Reshaping an antibody against a bacterial DPH-type MB domain protein

The target, a bacterial DPH-type MB domain-containing protein: MNIVYDSDLSDELKPSVEEVIKESITEPCSCGCDEIYVSIQDGNKIDVKCYDCGTSYFELEVEIEEEEIAT

The starting antibody Fv, heavy and light variable domains: VH: QVQLVQSGAEVKETGESLNISCKVSGNSYRNLFISWVRQMPGNGLEWMGRIVLGASVINYRPSFQGHVTISADKSTSTAYLQWRSLKASDTAMYYCARQIAKKKKNRFFLGGFDIWGQGTMVTVSS VL: EIVMTQSPLTLPVTPGAPASISCRSSQSLVRSSGNSYLDWYLQKPGQSPQLLIYLASDRASGVPDRFSGSGSGTDFTLKISRVEAEDVGVYYCMQGYTGYDFGQGTRLEIK

Here is the predicted structure of the unmutated complex.
């Protein structure tokens, strides 16, 4: 399985996104393609779809967890 | 205020079918990860499989593949666990639990099972 | 499938005393991202499990700060700095590296 990333998805994020995708998507698309396209929208929405036909596997709306600075 | 509400307790005989449900309320996320977890009497927790609610992505623990069916209805935000033919060894408490996608310090991950249903007790007599 | 081994299996504790639970995995739980996929759950008597710790050391929302997780790779520890009566139940570690596997559980008792 090959994963193609949109240019807007940061290199730092790719390894962890890849981990989730490979654990979740274990079979080729119904169209027979085993390449996956990953893009990010608005900085917090990760879209995962078939590279050839564009059928969406899922869309992840990400909850951002930042450590709050102690006061 | 996300809640997972499971269907009621079941008393069944071997060979019967069963479909139990897990309804998600109060959810604002477009996709959720819902897992089913079995707890046999007097025993620990065992993950059975996971479905992405709102998509057609399902992952099974290999030992459960072909023995149960996990499904969902997007319009009702409900996940299902189904047996075609129950065995006495299926007697257990069944939980559903959710995960959501999270990002922290430029690392993406699925969070832990942070919300659980109340459980569905299934009793199968031979 | 990753074997998760907890010790001790039963932990009697005097109220107010510290407690420590060990969890060992049959393989490393650290992915190339740097994420360490180890959670801790508590199942109180008659209740559903509840998340305490994720990513080995991060406390879930609403969990008291007397609970802390540490460890990396294959060896992980849950500590309770001061055990309270409400902490009674069975503690499970869980790996999230590939699929999910729970440890066999540690039953915490007040003695």
């Amino acid at each position: 399985m090959n994963i193609v990333y949109d240019s807007d998805l940061s290199d730092e994020l790719k390894p962890s996104v890849e981990e989730v995708i490979k654990e979740s998507i274990t079979e080729p698309c119904s169209c027979g393609c085993d390449e996956i396209y990953v893009s990010i929208q608005d900085g917090n929405k990760i879209d995962v779809k078939c590279y050839d036909c564009g059928t969406s596997y899922f869309e992840l709306e990400v909850e951002i967890e930042e450590e709050e600075i102690a006061t | 205020q996300v809640q997972l509400v499971q269907s009621g307790a079941e008393v069944k005989e071997t060979g019967e079918s069963l479909n139990i449900s897990c309804k998600v309320s109060g959810n604002s996320y477009r996709n959720l990860f819902i897992s089913w977890v079995r707890q046999m009497p007097g025993n620990g927790l065992e993950w059975m499989g996971r479905i992405v609610l709102g998509a057609s992505v399902i992952n099974y623990r290999p030992s459960f593949q072909g023995h149960v069916t996990i499904s969902a209805d997007k319009s009702t935000s409900t996940a299902y666990l189904q047996w075609r033919s129950l065995k006495a060894s299926d007697t257990a408490m069944y939980y559903c639990a959710r995960q959501i996608a999270k990002k922290k310090k430029n690392r993406f991950f699925l969070g832990g099972f942070d919300i659980w249903g109340q459980g569905t007790m299934v009793t199968v007599s031979s | 499938e990753i074997v998760m081994t907890q010790s001790p299996l039963t932990l009697p504790v005097t109220p107010g005393a510290p407690a420590s639970i060990s969890c060992r995995s049959s393989q490393s739980l650290v992915r190339s991202s740097g994420n360490s996929y180890l959670d801790w759950y508590l199942q109180k008597p008659g209740q559903s499990p509840q998340l305490l710790i994720y990513l080995a050391s991060d406390r879930a929302s609403g969990v008291p700060d007397r609970f802390s997780g540490s460890g990396s790779g294959t060896d992980f520890t849950l500590k309770i700095s001061r055990v309270e009566a409400e902490d009674v139940g069975v503690y499970y570690c869980m790996q999230g590296y590939t699929g999910y596997d729970f440890g066999q559980g540690t039953r915490l008792e007040i003695k």

The site combined a helix, from target E12 to S24, with strands carrying target I46 and Y57 through I64. Glutamates surrounded a hydrophobic patch that included target V17, V20, L60 and V62. All structures and binding outcomes here were computed, and none was measured. Numbering runs sequentially along each chain, and the parent sequence means the best design at that point.

The first design made the swaps heavy K102L and K104V in CDR-H3. Heavy K102 had formed salt bridges with target E63 and E65, while heavy K104 lay against E65. The variant was predicted to lower affinity sharply. It could not be placed reliably on the target, so the reason is uncertain, though it had removed positive charge beside an acidic stretch.

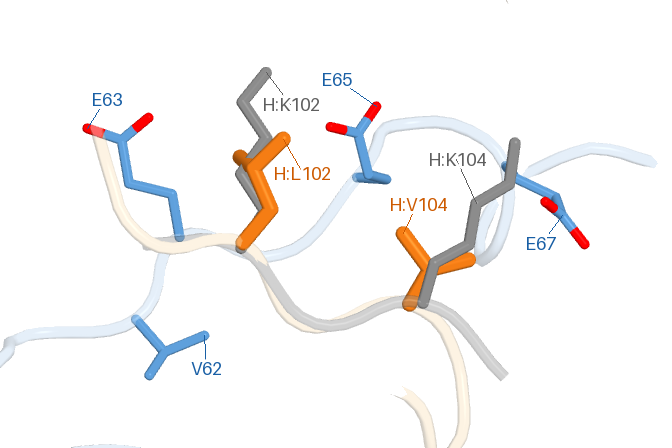
Heavy K102L and K104V near target E63 and E65, with old side chains in gray, new ones in orange and target residues in blue. The close-ups each come from a single predicted structure, whose polar contacts are dashed; the text follows the consensus of the predictions, so the two can differ.

The next design paired heavy K103W with light Y54L. The backbone of heavy K103 had hydrogen-bonded to that of target E63 and E65, and light Y54, a framework residue, hydrogen-bonded to E65. Edited this way, the antibody was expected to bind less strongly. No dependable pose emerged. Tryptophan's bulk or the loss of tyrosine's hydroxyl could have been responsible.

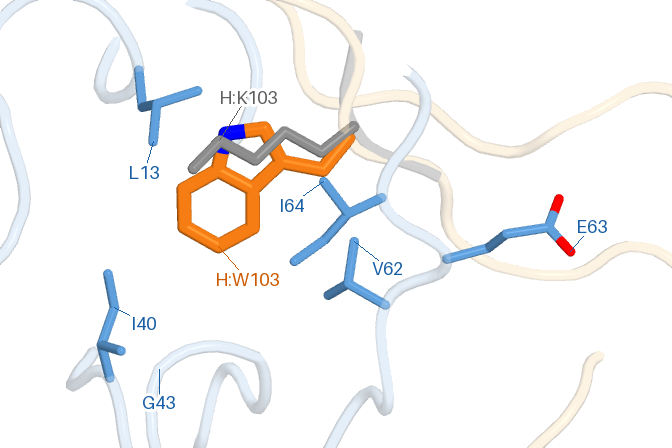
Heavy K103W near target L13, V62, E63 and I64.

Heavy N59Y, I100R and K102R came together. Heavy N59 had hydrogen-bonded to the backbone of target S24, heavy I100 rested on target E63, and heavy K102 held its salt bridges. The modelled variant appeared to be a much weaker binder. Its position was too uncertain to interpret, but extra positive charge was evidently no guarantee on this acidic surface.

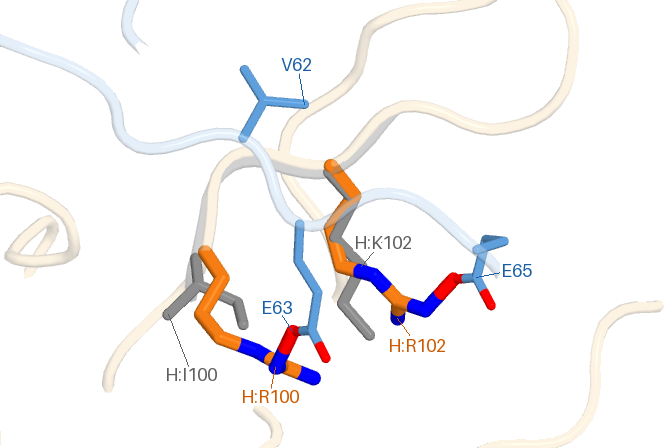
Heavy K102R and I100R near target V62, E63 and E65.

Another design combined heavy A55Y and F108L. Heavy A55, in CDR-H2, had touched target F58, while heavy F108 sat among target S16, V17, V20, I46, L60 and V62. The change seemed to help predicted binding, and both swaps entered the parent sequence. Tyrosine spread across target S56, Y57 and F58. Leucine gave up target L60 but kept the other contacts, including a backbone hydrogen bond to S16. Broader strand coverage or an easier fit in the hydrophobic patch could explain the gain.

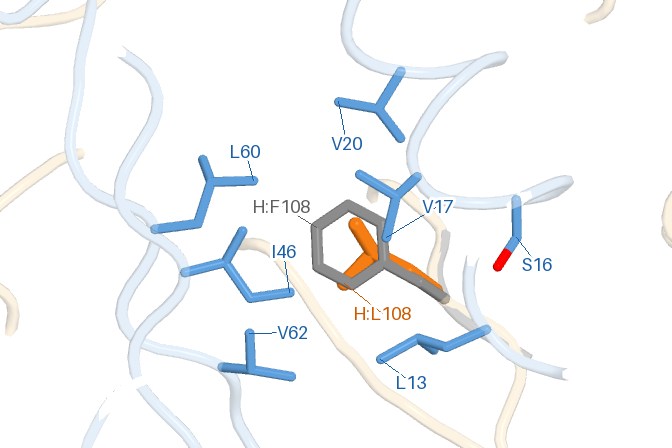
Heavy F108L among target S16, V17, V20, I46, L60 and V62.

Heavy K104Y was tried with light R31K. Heavy K104 had leaned on target E65, and light R31 touched target E19 and formed a salt bridge with E23. The pair was computed to lower affinity. Tyrosine added a hydrogen bond to target E67, but the shorter lysine lost the salt bridge, and light T98 lost its hydrogen bond to target E23. Those losses on the helix may have outweighed the gain.

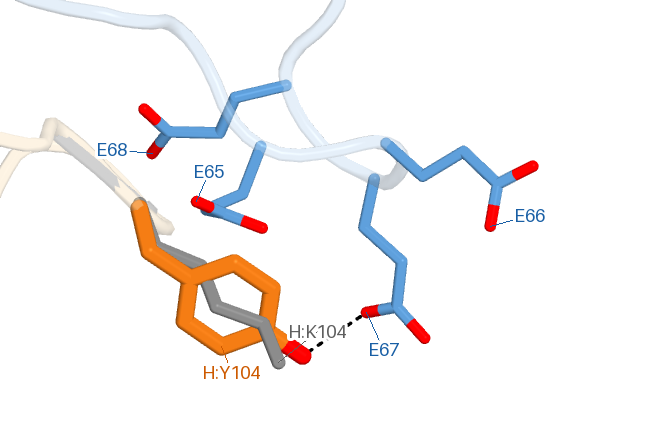
Heavy K104Y near target E65, E66, E67 and E68.

Heavy K102L, K103L and K104Y replaced a run of lysines. Heavy K102 had paired with target E63 and E65, heavy K103 touched target L13 and I64, and heavy K104 touched E65. With these swaps, binding was expected to weaken. The backbone hydrogen bonds at heavy 103 survived and the tyrosine reached target E67, but leucine at heavy 102 could not form salt bridges, a plausible source of the cost.

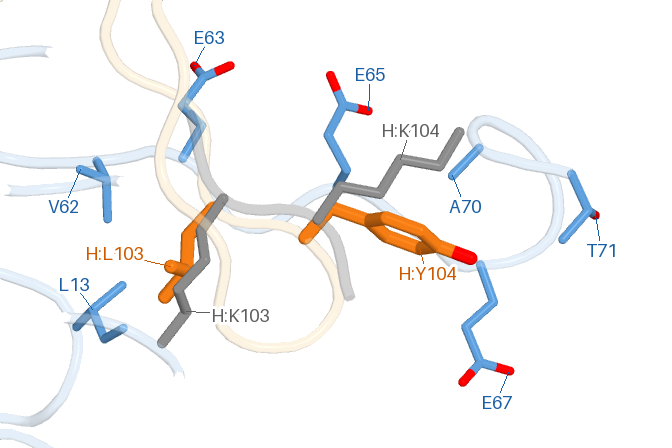
Heavy K103L and K104Y near target L13, V62, E63, E65 and E67.

Heavy I100H and K102A changed residues that met target E63, the isoleucine through simple contact and the lysine through a salt bridge. In the model, this variant looked like a far weaker binder. Histidine gained a hydrogen bond to target E63, but alanine only touched E65. The new bond was probably poor compensation for the lysine's salt bridges.

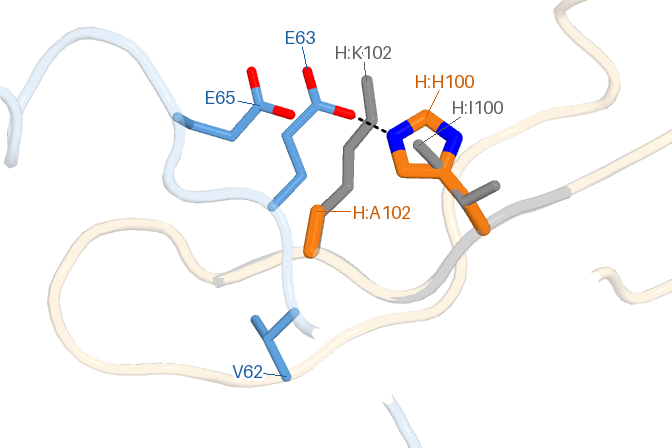
Heavy K102A and I100H near target V62, E63 and E65.

The next swaps were heavy R30Y, V52M and A101K. Heavy R30 had formed a salt bridge with target E59, and heavy V52 touched target F58. Heavy A101 sat against target L60 and V62, its backbone bonded to E63. The change seemed to hurt predicted binding badly, and no trustworthy pose resulted. A long, charged lysine may have been awkward in alanine's hydrophobic niche, although the other swaps could also have contributed.

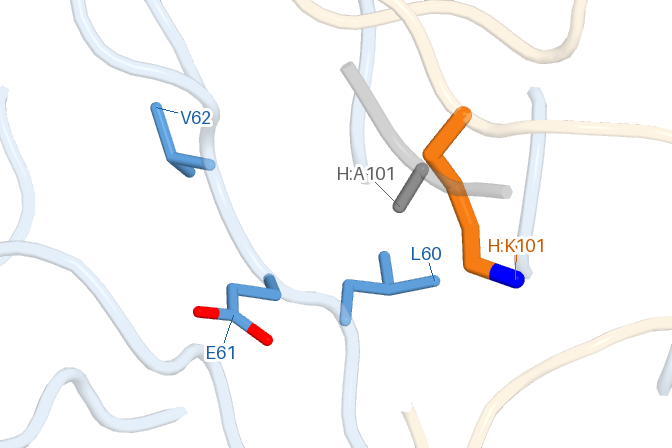
Heavy A101K near target L60, E61 and V62.

Heavy Y55H, R107Y and L108I followed. Heavy Y55 had covered target S56 through F58, heavy R107 grazed target L13 and S16, and heavy L108 occupied the hydrophobic patch. The variant was predicted to leave affinity about the same, and the parent sequence stayed. Histidine lost target S56 but hydrogen-bonded to the backbone of Y57, tyrosine remained peripheral, and isoleucine reached target L13 while leaving V20. Gains and losses may have balanced.

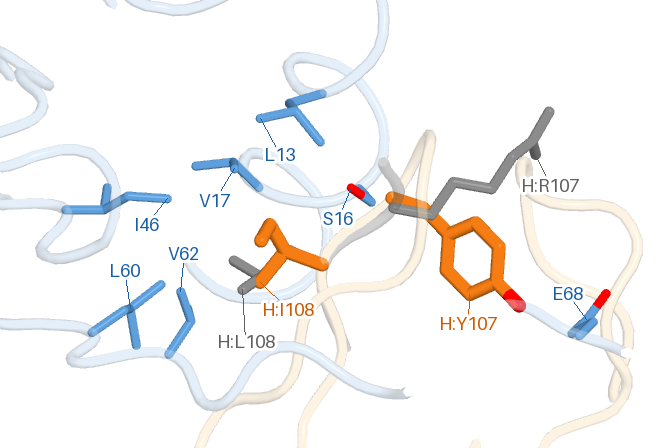
Heavy L108I and R107Y near target L13, S16, V17, I46 and V62.

Heavy Y29N was combined with heavy L110Y. Heavy Y29, in CDR-H1, had lain on target E61 and hydrogen-bonded to E63, while heavy L110 touched target V20. So edited, the antibody was expected to bind much less strongly. Asparagine scarcely reached target E61. The new tyrosine hydrogen-bonded to target S24, but heavy R50 lost its own bond there. The design thus appeared to surrender a strand contact while merely exchanging partners at S24.

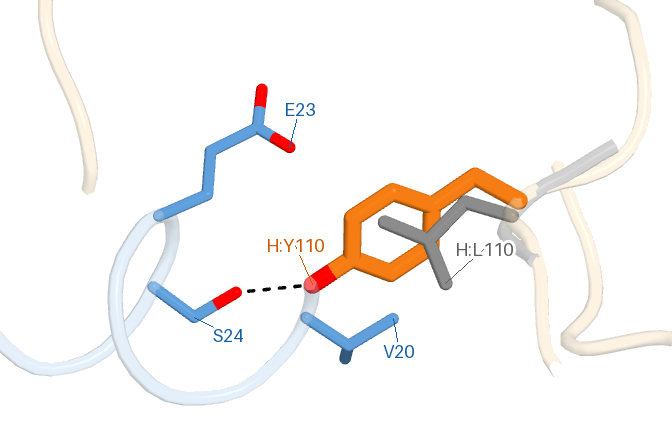
Heavy L110Y near target V20, E23 and S24.

Heavy R50S and light Y37F both altered residues facing the helix. Heavy R50 had hydrogen-bonded to target S24, and light Y37 to target E19. The modelled variant was seemingly a much weaker binder. Neither replacement kept a stable contact, and light T98 lost its bond to target E23. Serine was probably too short, and phenylalanine lacked the hydroxyl for a hydrogen bond.

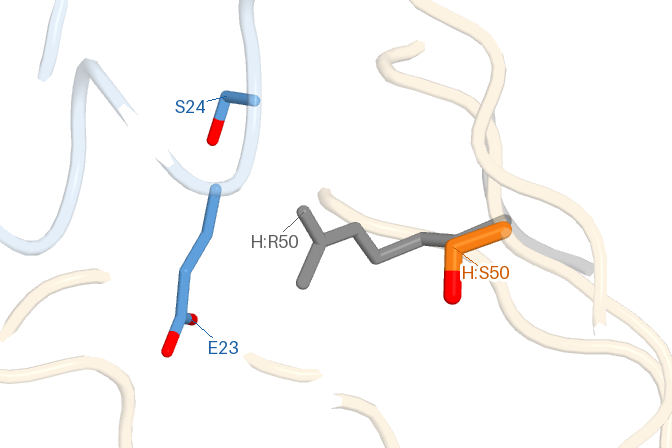
Heavy R50S near target E23 and S24.

Heavy K103I, N106D and R107E returned to CDR-H3. Heavy K103 had touched target L13 and I64, heavy N106 hydrogen-bonded to target S10 and E12, and heavy R107 brushed target L13 and S16. The change seemed to help computed binding, and all three swaps joined the parent sequence. Isoleucine met target L13 and V62 and kept the backbone bonds, plausibly suiting those hydrophobic neighbours. Aspartate touched target E12 without the old hydrogen bonds, and glutamate rested on target S16. The contacts did not explain why added acids were tolerated here.

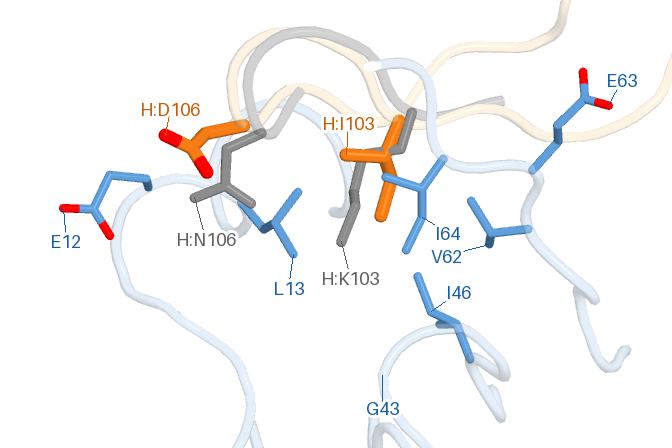
Heavy K103I and N106D near target E12, L13, V62, E63 and I64.

Heavy Y55M was paired with heavy A101G. The tyrosine had covered target S56 through F58, and the alanine touched target L60 and V62. This variant was predicted to lower affinity greatly. Methionine lost target S56, while glycine kept only the backbone bond to target E63. Losing alanine's methyl group may have left a gap and loosened the loop, though its effect was not isolated.

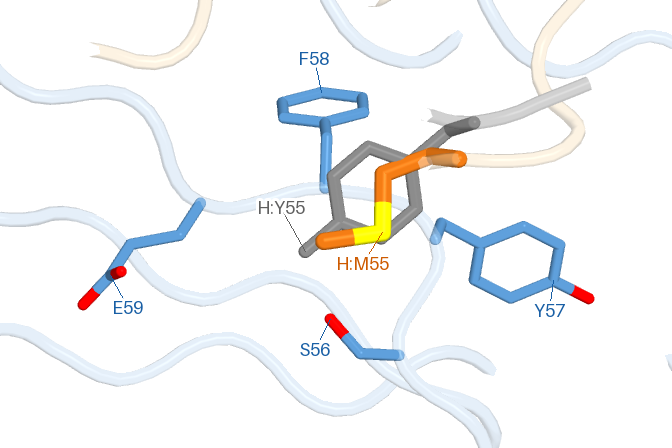
Heavy Y55M near target S56, Y57, F58 and E59.

Heavy N31Y and F33H changed CDR-H1, where the asparagine had touched target E59 and the phenylalanine target L60. With these swaps, the antibody was expected to bind far less strongly. Tyrosine added contact with target F58, but heavy V52 lost it, and histidine hardly reached target L60. The bulky tyrosine may have displaced a neighbour, while the more polar histidine probably made a poorer partner for leucine.

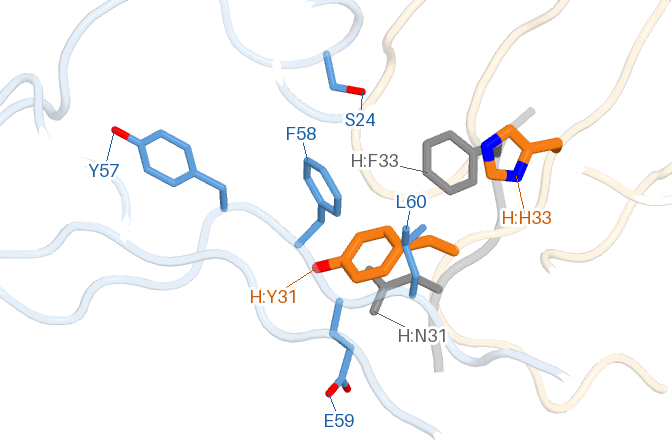
Heavy N31Y and F33H near target F58, E59 and L60.

Heavy V52I came with heavy K105E. The valine had rested on target F58, and the lysine only skimmed target E67. The modelled variant appeared to be a stronger binder and became the parent sequence. Isoleucine stayed on target F58, heavy Y55 traded its contact with target S56 for a hydrogen bond to the backbone of E59, and glutamate made no lasting contact. The extra carbon may have improved the fit around F58, but neither swap was tested alone.

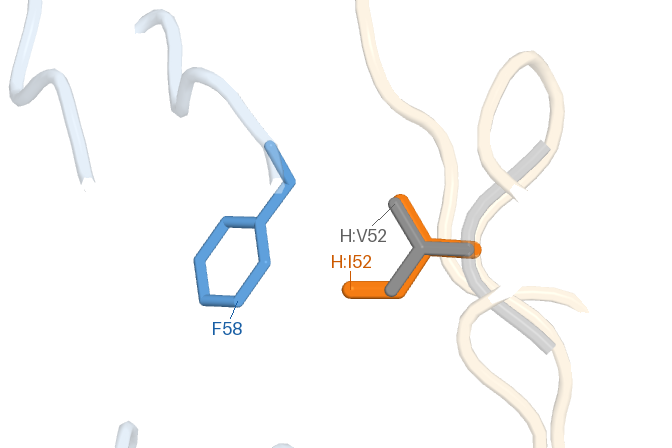
Heavy V52I beside target F58.

That design was the best overall, with predicted binding far better than the start and a confidently modelled interface. It carried heavy V52I, A55Y, K103I, K105E, N106D, R107E and F108L, with the light chain unchanged.

Its sequence: VH: QVQLVQSGAEVKETGESLNISCKVSGNSYRNLFISWVRQMPGNGLEWMGRIILGYSVINYRPSFQGHVTISADKSTSTAYLQWRSLKASDTAMYYCARQIAKIKEDELFLGGFDIWGQGTMVTVSS VL: EIVMTQSPLTLPVTPGAPASISCRSSQSLVRSSGNSYLDWYLQKPGQSPQLLIYLASDRASGVPDRFSGSGSGTDFTLKISRVEAEDVGVYYCMQGYTGYDFGQGTRLEIK

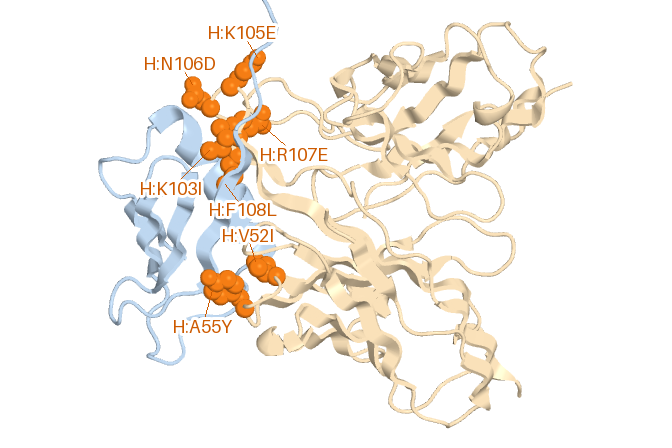
The final complex, with the target in pale blue, the antibody in pale orange and side chains that differ from the start as orange spheres.

The predictions favored a binder that paired its CDR-H3 backbone with target E63 and E65 and covered the hydrophobic surface alongside. That meant alanine at heavy 101 and phenylalanine at heavy 33 against target L60, isoleucine at heavy 103 against target L13 and V62, and leucine, or perhaps isoleucine, at heavy 108 between helix and strands. Around target F58, they favored isoleucine at heavy 52 and a ring, preferably tyrosine, at heavy 55.

Placement of charge seemed to matter more than its total. Every design replacing heavy K102 or K104, beside target E65, fared worse, whereas the best carried acids at heavy 105 to 107. The predictions also favored keeping light R31, Y37 and Y54 facing target glutamates, along with heavy Y29 and R50, although only R31 and Y54 remained clear contacts at the end. Since swaps always came in groups, the cautions are inferences: avoid enlarging or removing the side chain at heavy 101, crowding CDR-H1, or giving up established salt bridges for a new hydrogen bond.